A binder at this site had to cover a patch of nonpolar side chains while satisfying the charged groups, amides and exposed backbone around it. Burying nonpolar surface is generally favorable, but polar groups that lose their water need new partners. The target was an archaeal diphthamide synthase domain-containing protein, and the starting binder was a 64-residue minibinder that met it with two helices.

Target sequence: MKLAALISGGKDSIYAAYIISNQHKIACLISFKSKRSDSYMFHIPNIDLVKLQAESMDIPLIFMESSGIKEKELNDIKKALKIAIKKYKIEGVVSGALASNYQKSRIDNICNELKLKSIAPLWHVNPEQYLKDLIINNFKAIITGIAADGLTKDFLGKEINNDFLNKIKKTKIHLAGEGGEYESLVLDCPLLNKRLKIKKAKIEMENYCTGKFIVEDAELVNK

Starting binder sequence: GKAERQRQIAINYAKIDELQAIWNALEKELDETGSGKRSKELPEQRRAVSQALWALRVLISILQ

This is the structural model for those sequences.
Amino acid sequence: MKLAALISGGKDSIYAAYIISNQHKIACLISFKSKRSDSYMFHIPNIDLVKLQAESMDIPLIFMESSGIKEKELNDIKKALKIAIKKYKIEGVVSGALASNYQKSRIDNICNELKLKSIAPLWHVNPEQYLKDLIINNFKAIITGIAADGLTKDFLGKEINNDFLNKIKKTKIHLAGEGGEYESLVLDCPLLNKRLKIKKAKIEMENYCTGKFIVEDAELVNK
Amino acid sequence: GKAERQRQIAINYAKIDELQAIWNALEKELDETGSGKRSKELPEQRRAVSQALWALRVLISILQ
Repeated sequence: MKLAALISGGKDSIYAAYIISNQHKIACLISFKSKRSDSYMFHIPNIDLVKLQAESMDIPLIFMESSGIKEKELNDIKKALKIAIKKYKIEGVVSGALASNYQKSRIDNICNELKLKSIAPLWHVNPEQYLKDLIINNFKAIITGIAADGLTKDFLGKEINNDFLNKIKKTKIHLAGEGGEYESLVLDCPLLNKRLKIKKAKIEMENYCTGKFIVEDAELVNK
Repeated sequence: GKAERQRQIAINYAKIDELQAIWNALEKELDETGSGKRSKELPEQRRAVSQALWALRVLISILQ
């Protein structure tokens, strides 16, 4: 089956793409860049890390700007999927949806309208087991955002590894970061041919438990 | 049809339970193993079982 993968650059979308790629063809990637300031705390304006990830995967990327307005985002997704159908002959869509019924149902509805299979392999997975699998499958991901009591500045920029898993298990937050309690960036995994090397970054805290690890410069390097 | 899809889903969940038990046993062995050849083999075996589990999860996701 030829699939489009919805990617954000974080662990959930990339891991979903990785596990589907073992049995199906990922014909293209789809990602959105928000024009609104609510995405500002993830990225510096001059670097699109998803483009580097797509280049490293050697998979075509449909990269679109989105209004950031919730109701119009569905139209942006539908528009990108129509391009993917026409250009790449996709038969389905894979997403990293974990537990948000709102997110999953909206993707499912668009896919049903366009006669595409909607595939969410991470749906309702045990979060602890998922993080263990991520680690043993050689994913190198770092924390790029925090927004929850129990998380502090010390988490930003740190790798999602066994030490991270042990620390986050002592909190009340969702272990996989559902709802945006933490956000991540994949630097390396088996789907990438080259790894991302961060050359320049800064930490910006909004308050004690809310902040971002902002990547200002990065490059692809040989593994 | 629908009845066959549900039967295949049930079969694949049973396979997941078996593989999860193997994965858990390998994790316990790794926790008990110090250094040496076995400590290098266990990560590869756990990764292989993990990949088989996720292949079954993908199949179930497509059948639903």

All structures and outcomes described here were computed from models of the binding interface, and none was measured. Each round tested a mutation in the current lead, meaning the best design up to that point, beginning with the starting binder.

## Round 1: W54→M

Binder W54, on helix 2, was changed to methionine. The tryptophan had lain against target Y15, I19, L122, V125 and D133, with hydrogen bonds to Y15 and D133. The mutation was predicted to diminish binding sharply and was dropped. The variant could not be placed reliably on the target. A thin, flexible side chain probably could not replace the broad surface and polar contacts of the indole ring.

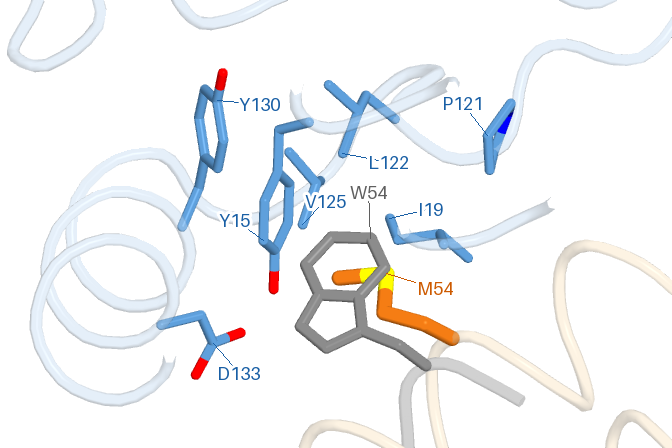
W54→M is shown with the old side chain in gray, the new one in orange, and target residues including Y15, I19, L122, V125 and D133 in blue. Each close-up shows one of several predicted models, with close polar atoms joined by dashes; the description keeps to bonds found in a majority of the models.

## Round 2: R57→L

Leucine replaced binder R57, a helix 2 residue that only grazed target P121 and V125. The result was a large predicted loss, so arginine stayed. No dependable bound arrangement emerged. The arginine's sparse contacts did not explain so large an effect, though its reach or its polar tip may have mattered beside this target loop.

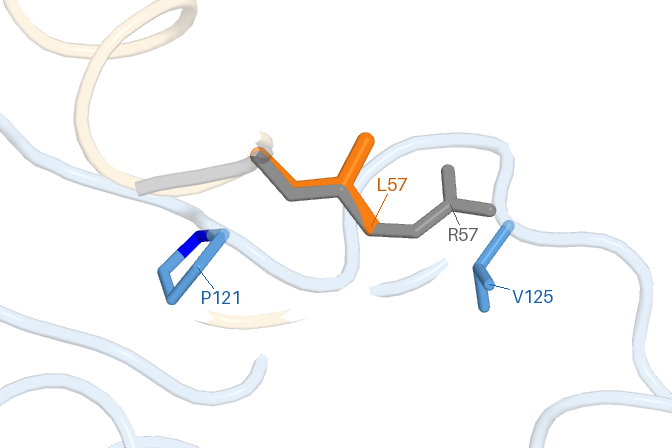
R57→L is shown near target P121 and V125, with the variant superimposed on the earlier design's pose.

## Round 3: R57→M

The same arginine, at the fringe of target P121 and V125, was next exchanged for methionine, which is unbranched and longer than leucine. This mutation was expected to reduce affinity greatly, and the current lead stood. The binding mode was again uncertain. Extra length and flexibility apparently did not make a nonpolar chain an adequate substitute.

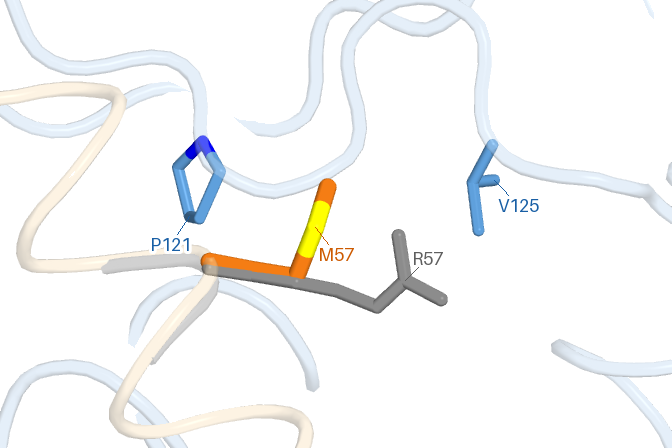
R57→M is shown beside target P121 and V125.

## Round 4: I62→Y

Near the end of helix 2, binder I62 became tyrosine. The isoleucine had rested on target H24 and I119 while its backbone hydrogen-bonded to K117. The change was predicted to destabilize the complex and was not kept.

Y62 preserved the backbone bond, but its ring lay against target M1 and K117 instead. Elsewhere, binder V58 gained contact with target Q23 and P121, and binder R47 lost its packing against target N137. The ring seemed to fit poorly where isoleucine had sat, and the new contacts apparently did not compensate.

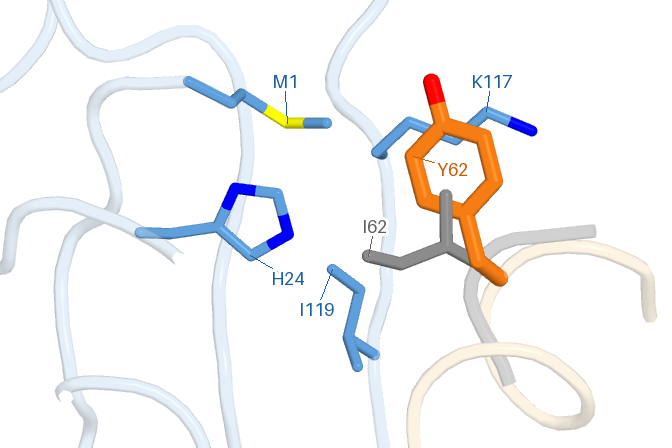
I62→Y is shown among target M1, H24, K117 and I119.

## Round 5: R57→Y

Tyrosine was also tried in place of binder R57, with its light touch on target P121 and V125. Predicted binding was essentially unchanged, and the current lead kept its arginine.

Y57 leaned on target V125, while binder Q51 gained a hydrogen bond to target N22 and binder R47 stopped packing against target N137. Tyrosine and arginine both offer a flat group and a hydrogen-bonding end, which may explain why they served where leucine and methionine did not.

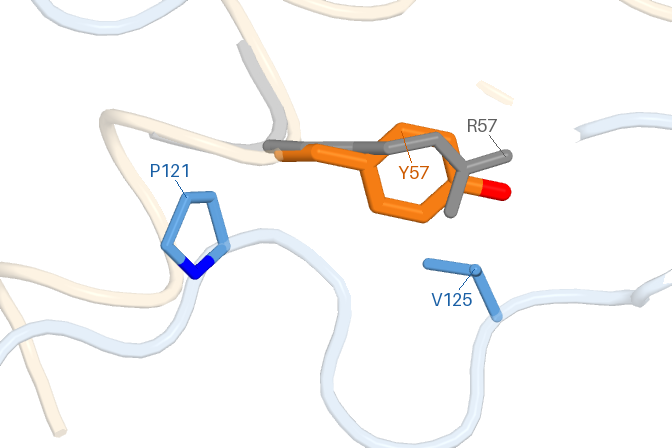
R57→Y is shown next to target P121 and V125.

## Round 6: S50→D

Binder S50, on helix 2, hydrogen-bonded to target D133 and N137 and was mutated to aspartate. A steep predicted loss followed, and serine was retained. The modelling gave no trustworthy complex to inspect. A plausible cause was that a larger group had been forced into a close polar contact, with a negative charge that would also repel target D133.

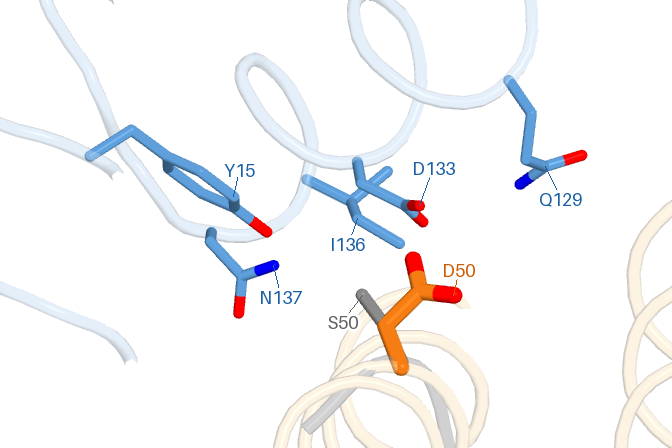
S50→D is shown near target Y15, Q129, D133, I136 and N137, with the variant overlaid on the earlier design's pose.

## Round 7: W23→Y

On helix 1, tyrosine took the place of binder W23, which lay across target Q129, K132 and I136. Affinity was expected to stay about the same, and the mutation was not carried forward. Y23 still packed against target Q129 and I136 and added a hydrogen bond to Q129, but it no longer covered K132. The new polar contact may have offset the smaller ring surface.

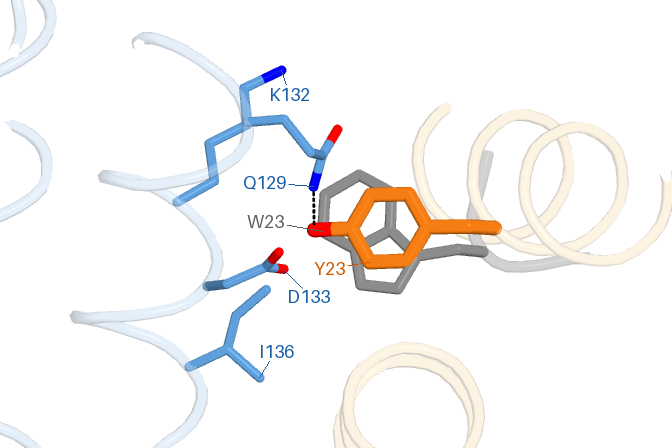
W23→Y is shown with target Q129, K132, D133 and I136.

## Round 8: A55→S

Binder A55, which brushed target Q23 from helix 2, was changed to serine. The predicted stability of the complex hardly moved, so alanine remained. S55 made similarly faint contact with target Q23, while binder Q20 picked up packing against target Q129. The added hydroxyl appeared to find no steady partner.

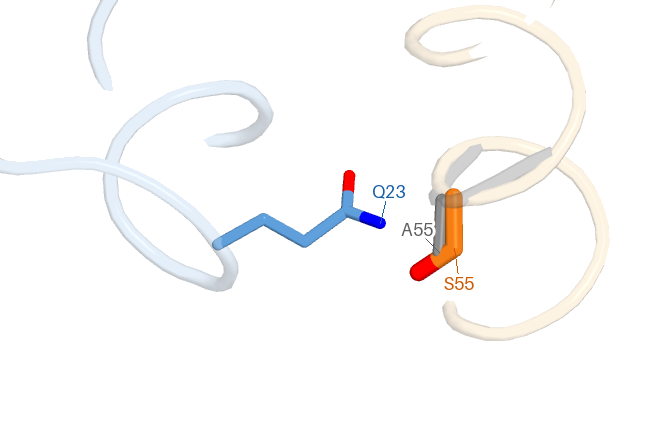
A55→S is shown beside target Q23.

## Round 9: L59→D

A turn farther along helix 2, aspartate replaced binder L59, which had no consistent contact with the target. This mutation was predicted to boost binding, and the variant became the current lead.

D59 hydrogen-bonded to target Q23, which also gained a hydrogen bond with the backbone of binder A55 and packing from binder V58. The carboxylate probably gave the glutamine amide an acceptor that leucine could not supply, helping to settle it against this stretch of helix.

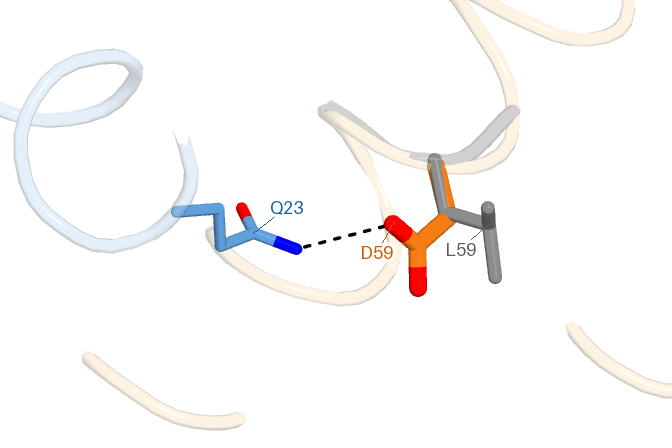
L59→D is shown with target Q23.

## Round 10: S50→L

With D59 in place, binder S50 was changed to leucine, removing the hydroxyl that bonded to target D133 and N137. The exchange was expected to reduce affinity and was set aside.

L50 packed against target D133 and I136 but made no hydrogen bonds. Helix 1 also lost contacts: the hydrogen bond from binder Q20 to target Q129, the packing of binder W23 on that glutamine, and the packing of binder E27 on target K132. The added bulk may have nudged helix 1 away while leaving polar target groups less well satisfied.

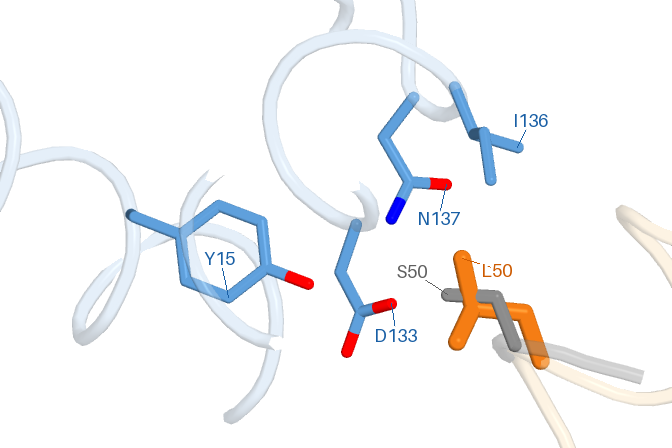
S50→L is shown among target Y15, D133, I136 and N137.

## Round 11: L53→K

Binder L53, a helix 2 residue with no lasting target contact, became lysine. The outcome was a predicted gain, and K53 joined D59 in the current lead.

The lysine formed a salt bridge with target D133. Binder R57 now hydrogen-bonded to the backbone of target P121 and W123, and binder Q20 packed against target Q129, although binder E27 lost packing on target K132. A long, positive side chain likely suited this position because it could reach the aspartate, and the closer engagement of the target loop may have added to the benefit.

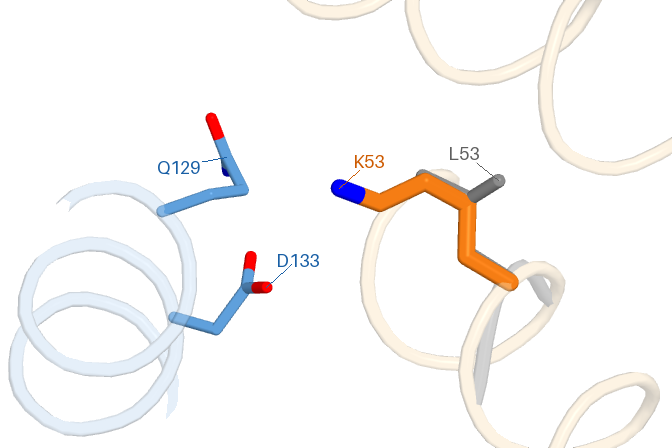
L53→K is shown near target Q129 and D133.

## Round 12: K37→A

Alanine was substituted for binder K37, which sat early in helix 2 and did not engage the target. Neither a gain nor a loss was predicted, and lysine stayed. A37 was likewise out of contact. The hydrogen bond from binder S61 to the backbone of target A120 disappeared, a distant change with no evident link to the mutation.

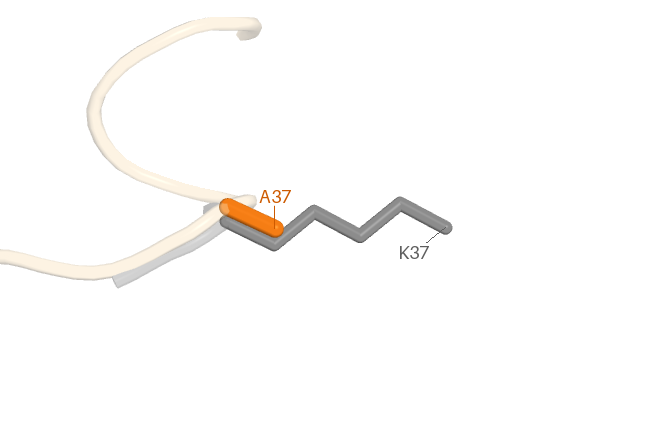
K37→A is shown with no target residue close enough to draw.

## Round 13: T33→N

In the loop between the binder's helices, T33 had no regular partner on the target and was changed to asparagine. The complex was predicted to be about as stable as before, leaving the current lead in place. N33 found no partner either, presumably because this position lay too far from the interface.

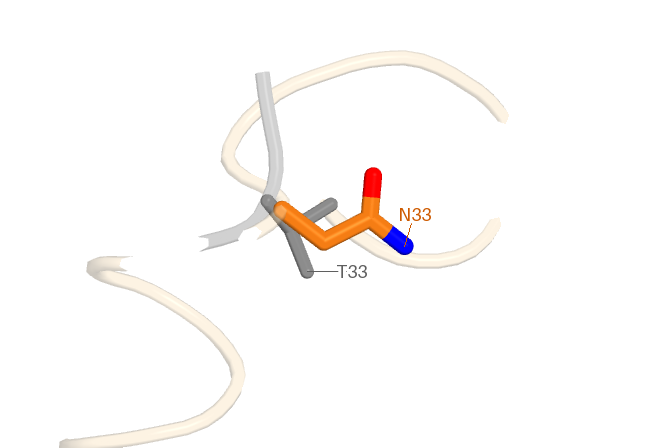
T33→N is shown without target residues, as none lay nearby.

## Round 14: W54→V

Valine was tried at binder W54. In the current lead, the tryptophan touched target Y15, I19, L122, V125, Y130 and D133, and still hydrogen-bonded to Y15 and D133. The mutation was predicted to destabilize the complex severely and was discarded.

V54 reached only target I19. Together with the methionine result, this suggested that hydrophobic character alone was insufficient, and that the site favored a large ring that could also form hydrogen bonds.

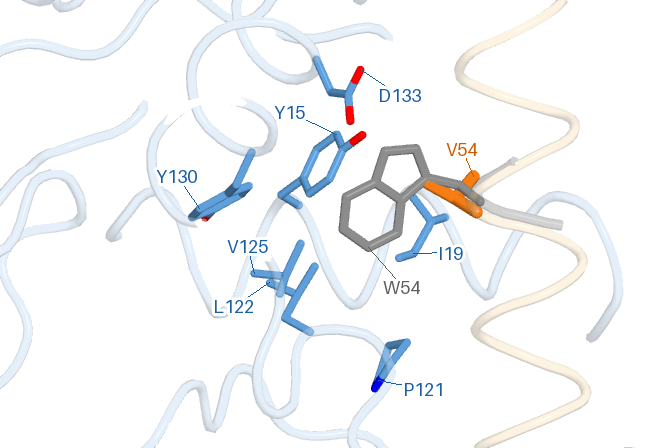
W54→V is shown amid target Y15, I19, P121, L122, V125, Y130 and D133.

## Round 15: S50→H

Histidine, which can both donate and accept hydrogen bonds, replaced binder S50 opposite its partners, target D133 and N137. It was expected to reduce affinity by a wide margin, and the current lead was unchanged.

H50 hydrogen-bonded to target Y15 and N137 and pressed against D133 and N137, while binder S61 gained contact with target I119. However, binder R47 lost its hydrogen bond to the backbone of target I136 and its packing on N137, and binder Q51 lost its bond to target Y18. The ring seemed to make room for itself at its neighbors' expense.

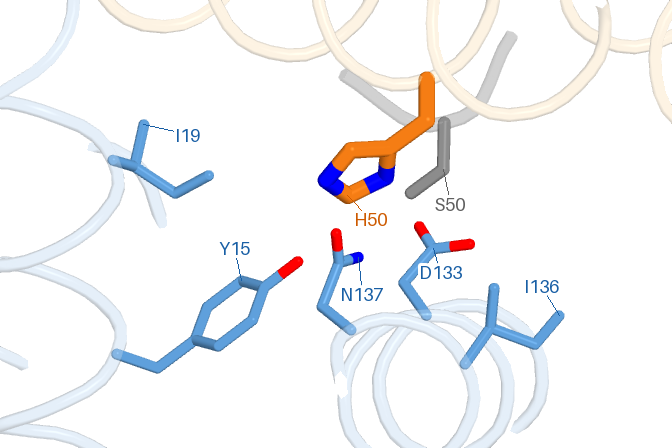
S50→H is shown with target Y15, I19, D133, I136 and N137.

## Round 16: P43→E

Binder P43, which lay within helix 2 and just skimmed target I136, was mutated to glutamate. The change was expected to enhance affinity, and it entered the current lead alongside K53 and D59.

E43 itself made no persistent target contact. Binder W23, however, gained a hydrogen bond to target D133, and binder W23 and S50 both gained packing against target I136. The benefit was therefore probably indirect. Proline lacks the backbone NH used in helical hydrogen bonding, so replacing it may have let the helices seat better.

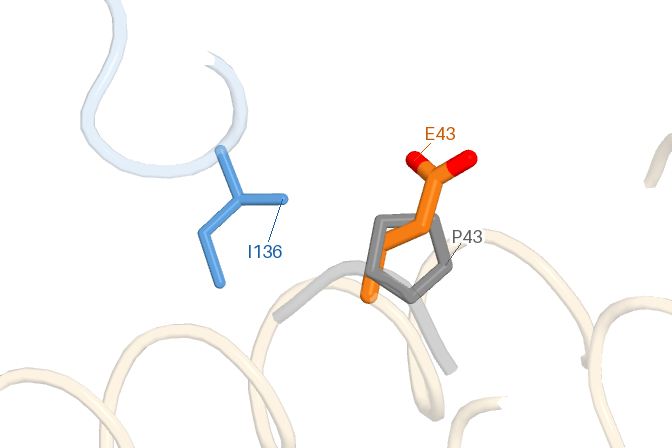
P43→E is shown near target I136.

## Round 17: S50→K

Lysine was placed at binder S50, which now touched target I136 as well as hydrogen-bonding to D133 and N137. The predicted loss was large, and serine was kept. No reliable docked structure was obtained. Although its charge complemented target D133, lysine was probably too big, consistent with the poorer showing of every larger residue tried here.

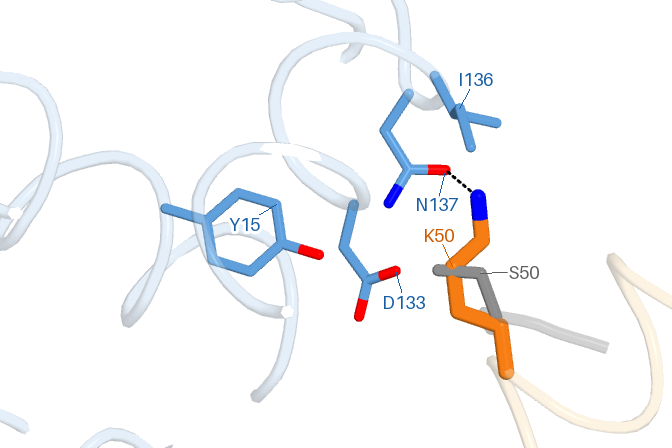
S50→K is shown beside target Y15, D133, I136 and N137.

## The best design

The best design of the series was the variant from round 16, carrying P43→E, L53→K and L59→D. It was predicted to bind far better than the starting binder, and its interface was modelled with confidence.

Final binder sequence: GKAERQRQIAINYAKIDELQAIWNALEKELDETGSGKRSKELEEQRRAVSQAKWALRVDISILQ

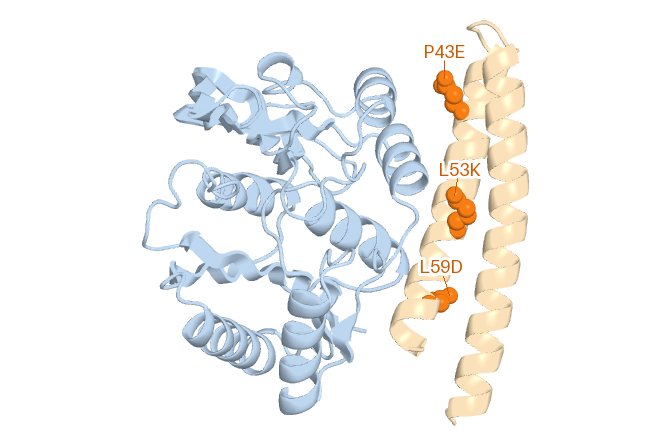
The whole final complex is shown with the target in pale blue, the binder in pale orange, and the side chains from P43→E, L53→K and L59→D as orange spheres.

## What this target wanted from a binder

The predictions favored an interface carried by helix 2, with a large anchor beside a small polar residue. Binder W54 filled the patch around target Y15, I19, L122, V125 and Y130, while binder S50 fitted closely against target D133 and N137. Around this core, they favored lysine at binder position 53 to pair with target D133, aspartate at 59 to bond with target Q23, and glutamate over proline at 43, possibly for the sake of the helix.

Binder position 57 did best with a flat, polar-tipped side chain, either arginine or tyrosine, although tyrosine was tested only before the arginine engaged the target backbone. Isoleucine at binder position 62 suited target H24 and I119, and position 23 on helix 1 accepted either aromatic residue tried. Binder Q20, E27, R46, R47, Q51, V58 and S61 also made contacts but were never varied. The mutations at 33, 37 and 55 made little predicted difference.

The predictions argued against shrinking W54, enlarging S50 regardless of charge, putting leucine or methionine at 57, and putting tyrosine at 62. They favored keeping the core intact and giving the target's nearby polar side chains complementary partners.